Mutating a helical minibinder against a DUF2240 family protein

A histidine in a surface loop marked one end of the modeled site on this target, a DUF2240 family protein from Thermoplasmata. From there, a largely hydrophobic helical surface ran toward an arginine. Every structure and binding outcome here was computed, and none was measured.

Target sequence: MNELKTLVAFVFQRSGKEKMKEKDFYMLLSFELGWLTPGEGLKVIEKAIEENLMERENGELRPTFDHKSEEIPLGFTFNREMLGEMEGDLFTRICAKIVNDGGTGEKKVRGEIQRMAERLHVYPEVAALVVARKNNIDIGEFMDEAKRFVEES

Starting binder, 70 residues: MSELKELKKKLQEKMLSLLFLLIRYHERISENGGPDEEEIKELKKAFEEAEKEFEELLKKLEEEEKKESQ

Backbone model:
């Protein structure tokens, strides 16, 4: 995810610091730059740690790479659309949750979703939610996004 | 064409409503005390009404698909 690495480098280059508090990181992205909400800034921090682009130590963040040598494109920005792309599409994320939480193989899960979509005449994404619910997997986190997905379809 | 697209969209929306009702029911039985008999009855009624509306939309979709295939 090149944009995330660029974002981390941008923040630390702008600050001139080798490390910073989490609050300073997400407040920069939200209130100073206006690119994200504070909550979205927190998601960026967690994603960057997951991707091994930053480390958390004693409530402070530091880059794991040579951020000073990273090239920042002219006019670089980061928004919620780019954050969403890092998480993958709706169908893929629901399918992954069914596999991970349900302990069922991906091929079997995809087949069940396909059959459900055909039976109910609904989109694969909606069928995936039905299958997840049928398997007692928590789908609350997807419901607002699914509503938006359908509205925009 | 836009009628078929609108019906497909409404079908998705109704299914999401059904899923929301299932989520609320599950959350409610997990709370201290759980739902009382009247609450269960109301949730069941709401679910049955939503199921009926979903089936009616599916019928309309199938009829409209038949028209579009002429």
């Amino acid at each position: 995810m090149n944009e995330l690495k660029t974002l981390v480098a941008f923040v630390f280059q702008r600050s001139g610091k080798e490390k910073m508090k989490e609050k300073d990181f997400y407040m920069l992205l939200s209130f100073e730059l206006g690119w994200l909400t504070p909550g979205e800034g927190l998601k960026v921090i967690e994603k960057a740690i997951e991707e091994n682009l930053m480390e958390r130590e004693n409530g402070e963040l530091r880059p794991t790479f040579d951020h000073k040598s990273e090239e920042i494109p002219l006019g670089f920005t980061f928004n919620r659309e780019m954050l969403g792309e890092m998480e993958g599409d709706l169908f893929t994320r629901i399918c992954a949750k069914i596999v991970n939480d349900g302990g069922t193989g991906e091929k079997k899960v995809r087949g069940e979703i396909q059959r459900m979509a055909e039976r109910l005449h609904v989109y694969p994404e909606v069928a995936a939610l039905v299958v997840a619910r049928k398997n007692n997997i928590d789908i609350g986190e997807f419901m607002d996004e699914a509503k938006r997905f359908v509205e925009e379809s | 064409m836009s009628e078929l697209k609108e019906l497909k969209k409404k079908l998705q929306e109704k299914m999401l409503s059904l899923l929301f009702l299932l989520i609320r029911y599950h959350e409610r039985i997990s709370e201290n005390g759980g739902p009382d008999e009247e609450e269960i009855k109301e949730l069941k009624k709401a679910f049955e009404e939503a199921e009926k509306e979903f089936e009616e939309l599916l019928k309309k979709l199938e009829e409209e698909e038949k028209k579009e295939s002429q």

The binder's first helix laid M15, L16, L19 and I23 along that surface, while its second brought F54, L58 and L61 to the target's L120, H121 and V122. Each variant was compared with the parent sequence, meaning the best design up to that point.

1. The first variant combined M15I and I29A, and the predicted outcome was a decline in binding. In helix 1, M15 had reached target V126 and V130, but isoleucine kept only V126, and binder F54 lost target V122. Position 29 made no steady contact either way, so the shorter, branched side chain at 15 was the likelier cause.

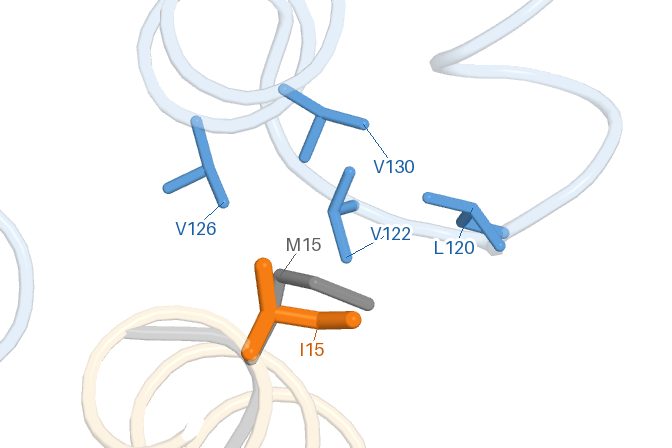
M15I near target V126 and V130, with the old side chain gray, the new one orange and target residues blue. The close-ups each come from a single predicted structure, whose polar contacts are dashed; the text follows the consensus of the predictions, so the two can differ.

2. When M15A and F54M were modeled, the complex was greatly destabilized. Alanine only grazed target V122 and V126, and methionine did not maintain the phenylalanine's contacts with target L120 and V122. Binder L11 also lost target H121. Both helices probably left neighboring hydrophobic surface uncovered.

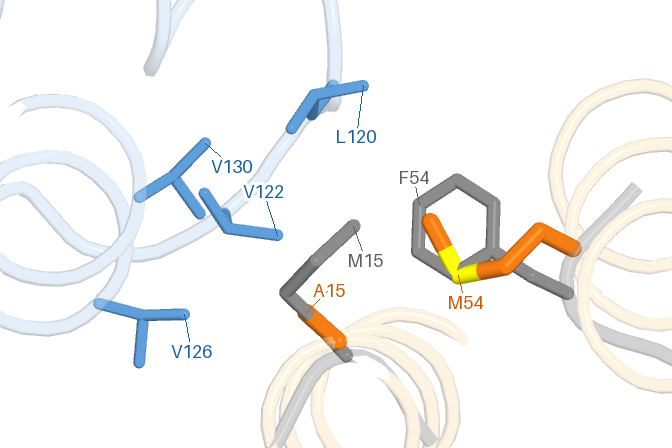
M15A and F54M beside target L120, V122, V126 and V130.

3. Modeling suggested that, with I23M and F54M, the binder lost affinity. M23 kept the isoleucine's contacts with target I139 and M143 and added G140, whereas M54 again found no steady partner. Losing the aromatic ring's packing may have outweighed the extra reach at 23.

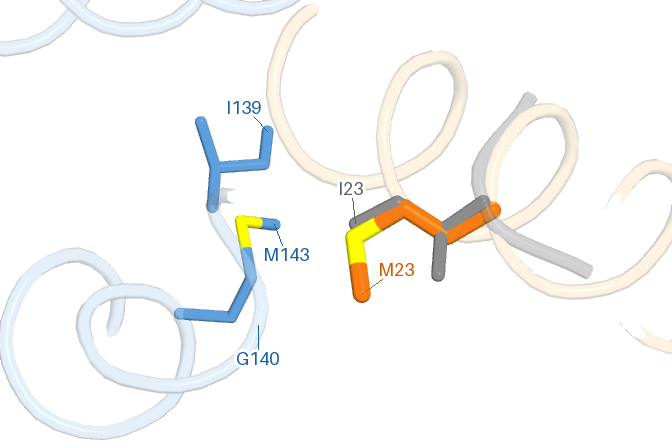
I23M beside target I139, G140 and M143.

4. The K9W, L11N variant was predicted to engage the target far less strongly than the parent sequence. K9 had rested against target V150 and E151 and hydrogen-bonded to the E151 backbone, while L11 had touched target H121. No reliable binding arrangement emerged, so the new contacts were unknown. Tryptophan could hardly reproduce lysine's flexible reach, and asparagine made a nonpolar position polar.

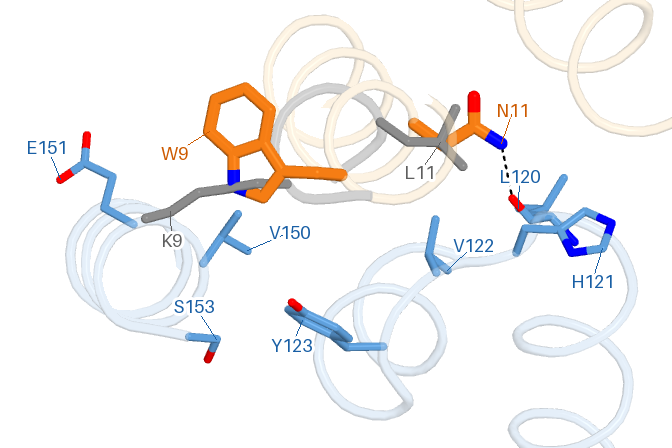
K9W and L11N near target H121, Y123, V150 and E151.

5. For L16W with I23V, computed binding was much lower, and the binder could not be placed with confidence. L16 had nestled among target V126, M143, A146, K147 and V150, a space plausibly too tight for tryptophan. Valine also shortened the side chain facing target I139 and M143.

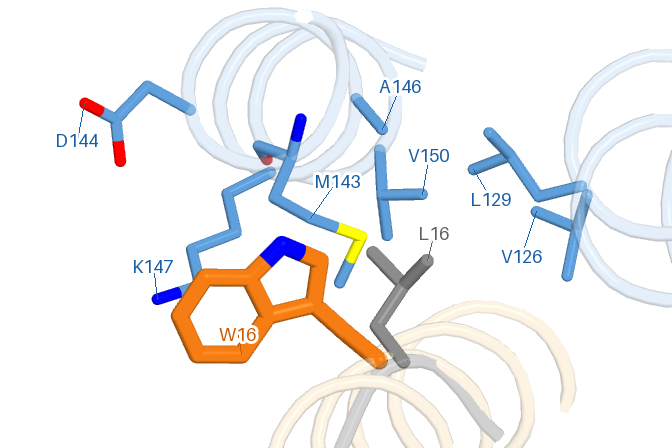
L16W laid onto the parent's pose, among target V126, M143, A146, K147 and V150.

6. The K9R, L19M variant was expected to bind less tightly than the parent sequence. Arginine kept the hydrogen bond to the backbone of target E151 but lost lysine's packing against V150 and E151. M19 retained target V130, R133, I139 and M143 but missed L129, and binder L11 lost target H121. Both conservative mutations thus gave up some packing.

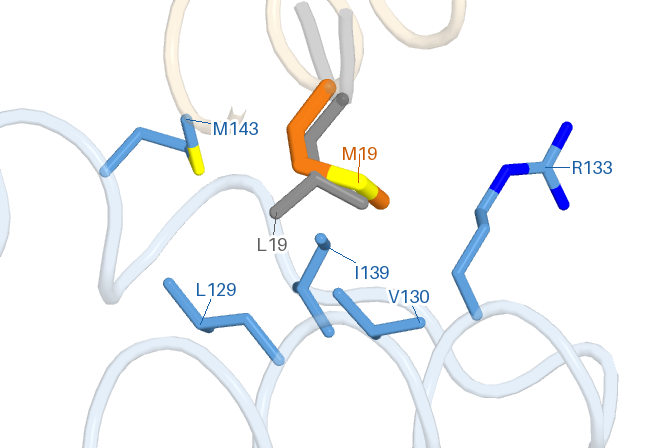
L19M among target L129, V130, R133, I139 and M143.

7. Next came E13D and L19I, with a large predicted decline in binding and no dependable model of the complex. E13 had only brushed target V150, whereas L19 had filled the hollow around target L129, V130 and I139. Isoleucine branches closer to the backbone and may have fitted poorly there, though aspartate, a poor helix former, could also have contributed.

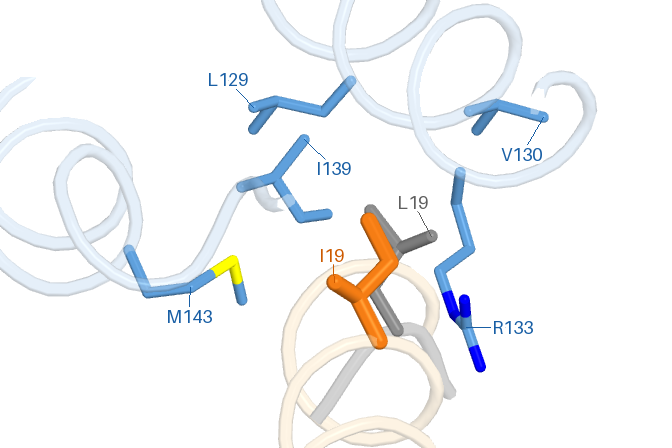
L19I laid onto the parent's pose, near target L129, V130 and I139.

8. When L19R and L58V were modeled, the complex was severely destabilized and its geometry became uncertain. Arginine would have put a positive charge into that same hydrophobic hollow, next to the target's own R133. Valine also shortened the helix 2 side chain that had touched target H121.

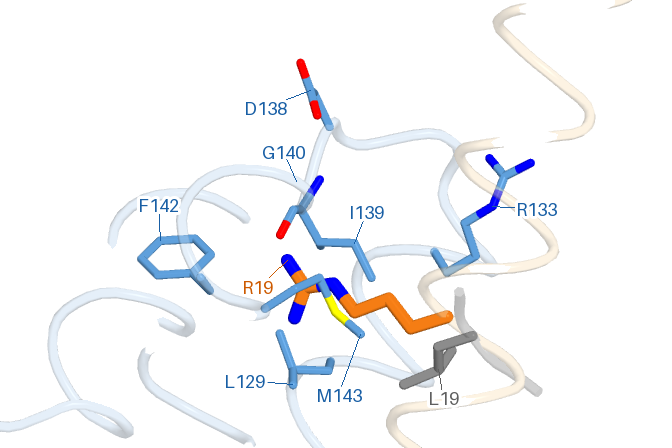
L19R laid onto the parent's pose, near target L129, R133, I139 and M143.

9. Modeling suggested that, with Q12L and L58T, the binder lost much of its affinity. Q12 had lain against target V122, Y123 and V150 and hydrogen-bonded to the Y123 backbone, which a leucine side chain cannot do. Threonine offered target H121 less nonpolar surface than L58 had. Without a trustworthy pose, both explanations remained tentative.

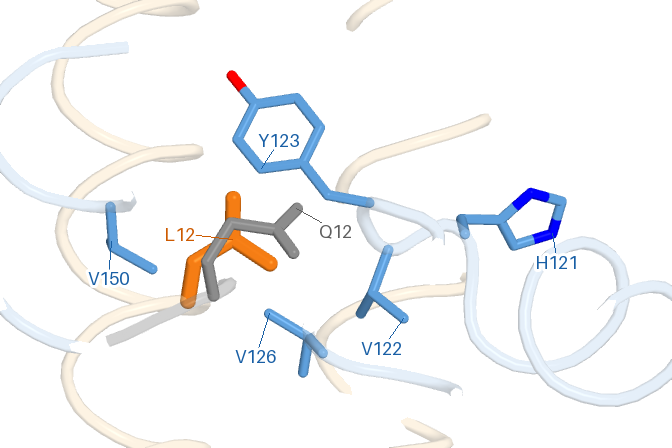
Q12L beside target V122, Y123 and V150.

10. The F54M, L58Y variant was predicted to engage the target about as strongly as the parent sequence, which was retained. M54 again lacked steady contacts. Y58, however, kept target H121, added packing against L120 and hydrogen-bonded to the L120 backbone. One aromatic residue may have compensated for losing another a helical turn away.

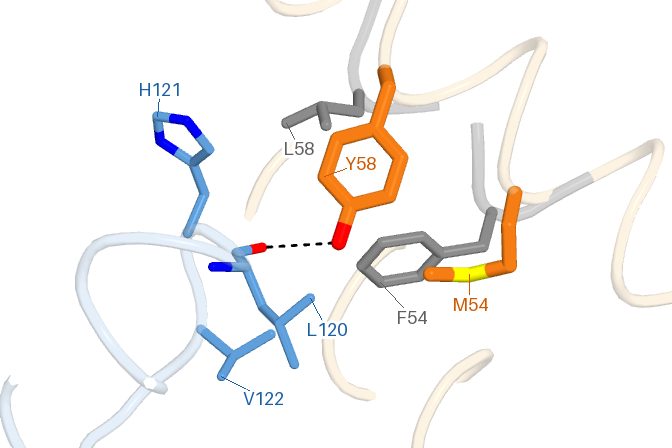
L58Y and F54M beside target L120, H121 and V122.

11. For Q12W with H26E, computed binding was far lower, with no credible placement of the binder. Tryptophan probably crowded the space where Q12 had met the backbone of target Y123. H26 had leaned against target R133, and although glutamate could in principle pair with that arginine, any benefit failed to rescue the variant.

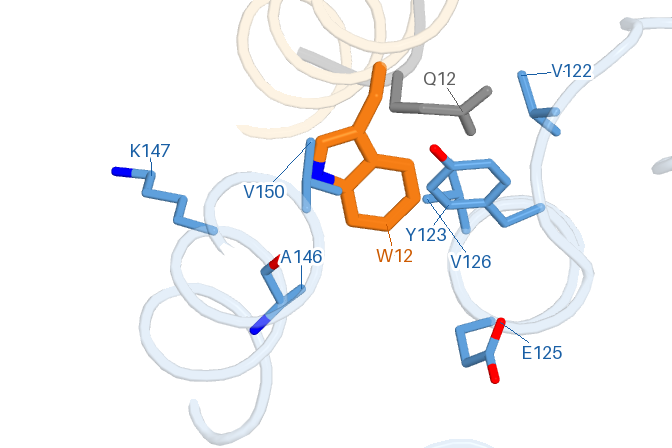
Q12W laid onto the parent's pose, near target V122, Y123, V126 and V150.

12. The Q12T, E13R variant was expected to bind far more tightly than the parent sequence, and it became the new parent. Threonine preserved glutamine's contacts, including the hydrogen bond to the backbone of target Y123, and added V126. Its hydroxyl and methyl groups seemed to suit this partly polar, partly greasy spot. Where E13 had merely skimmed target V150, R13 formed a salt bridge with E151, replacing a like charge with an opposite one. Binder K8 gained target H121 and Y123, and K9 gained Y123, while L11 lost H121. The two mutations' contributions could not be separated.

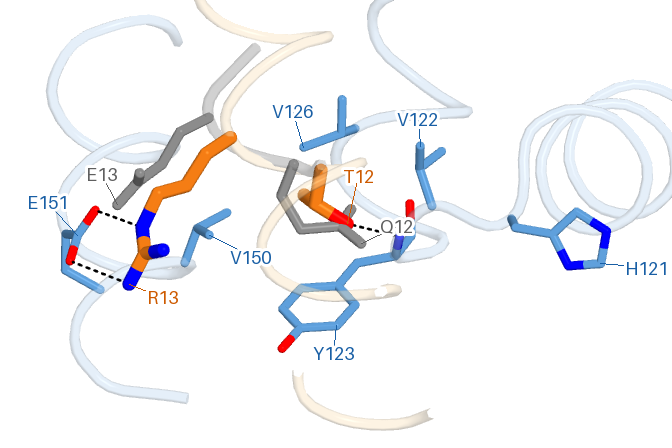
Q12T and E13R near target Y123, V126, V150 and E151.

13. L19F and L58M were then introduced, and the predicted outcome was a steep decline in binding. The modeled arrangement was too uncertain to yield contacts. Phenylalanine may have overfilled the hollow L19 occupied among target L129, V130, R133 and I139, although position 58, beside target H121, changed too.

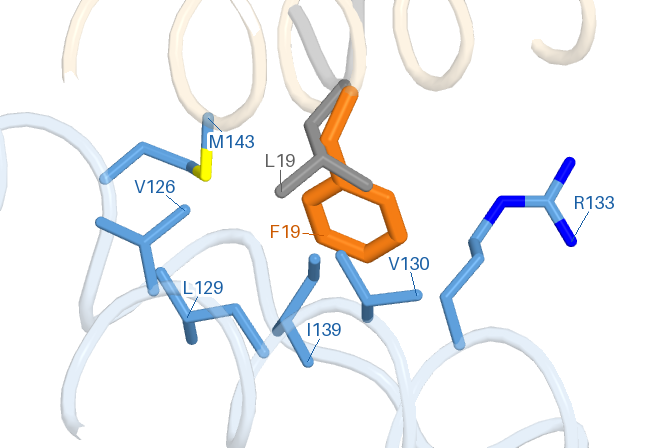
L19F laid onto the parent's pose, among target L129, V130, R133 and I139.

14. When R13Y and L61V were modeled, the complex was destabilized. Tyrosine traded the salt bridge for a hydrogen bond to target E151 and packing against K147, V150 and E151. V61 still touched target H121, which also gained binder L11 and E65, but binder K8 lost target Y123 and M15 lost target L120. The added contacts apparently did not make up for these losses and the missing charge pair.

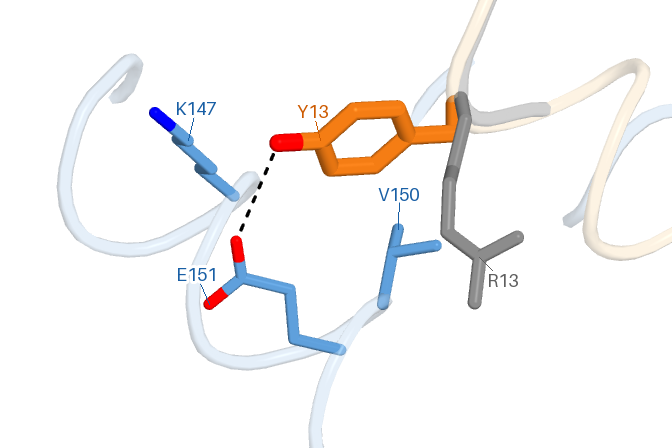
R13Y beside target K147, V150 and E151.

15. Modeling suggested that, with L11I and F20T, the binder lost a great deal of affinity. Both positions had been marginal, yet I11 now rested against target H121, and T20 hydrogen-bonded to target K147 where F20 had grazed M143. Binder M15 gained target V122, but F54 lost both L120 and V122. Two new beta-branched residues may have disturbed helix 1 and displaced F54, though the contacts alone did not explain so large a drop.

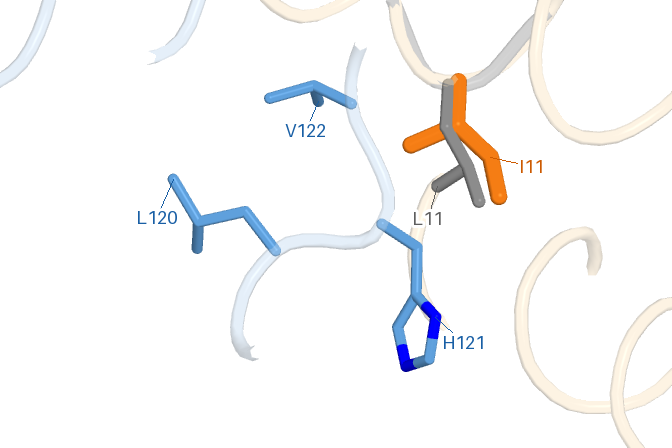
L11I beside target L120, H121 and V122.

16. The K8Q, L61Y variant was predicted to engage the target more strongly than the parent sequence, and both mutations were kept. Q8 retained target V122 and Y123 but lost H121, while Y61 touched H121 as leucine had. Binder K9 lost target V150, M15 lost L120, and L58 lost H121. An aromatic ring may suit the histidine better, but the contacts did not account for the gain.

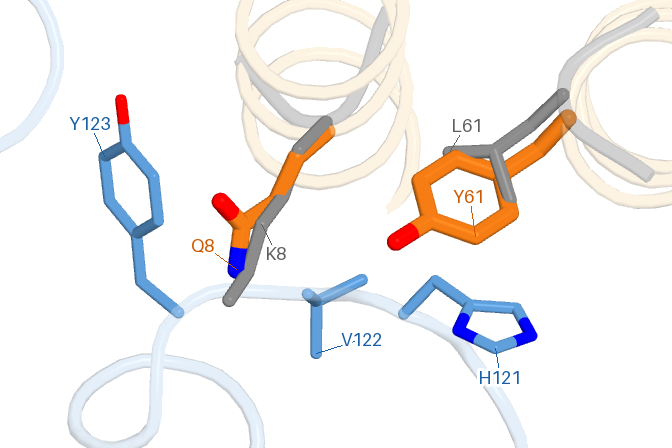
K8Q and L61Y beside target H121, V122 and Y123.

That last variant was the best overall, carrying K8Q, Q12T, E13R and L61Y. It had a confidently modeled interface and far better predicted binding than the starting design.

Final sequence: MSELKELQKKLTRKMLSLLFLLIRYHERISENGGPDEEEIKELKKAFEEAEKEFEELLKKYEEEEKKESQ

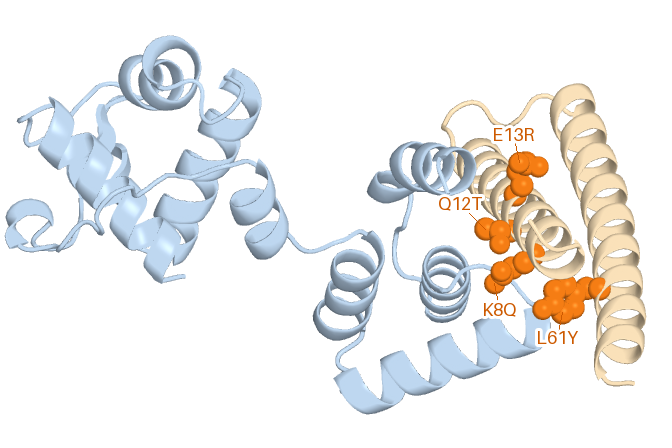
The final complex, with the target pale blue, the binder pale orange and side chains that differ from the start as orange spheres.

The predictions favored a closely fitted hydrophobic stripe on helix 1: M15 against target V126 and V130, L16 against M143 and A146, L19 beside L129 and I139, and I23 against I139 and M143. At one end, binder L22 and H26 met target R133. At the other, the models favored a small polar T12 bonded to the backbone of target Y123, together with a positive R13 facing E151, while K9 bonded to the backbone of target E151 and S153. The target's histidine loop appeared to suit aromatic residues on helix 2, with F54 against L120 and V122 and Y61 against H121, the latter introduced alongside Q8.

Because mutations came in pairs, the cautions were inferences too. The predictions argued against shortening M15, putting tryptophan at 9 or 16, making 12 bulky or purely nonpolar, and removing F54 without compensation. Every variant that replaced L19 fared worse, whether the substitute was flexible, branched, charged or aromatic.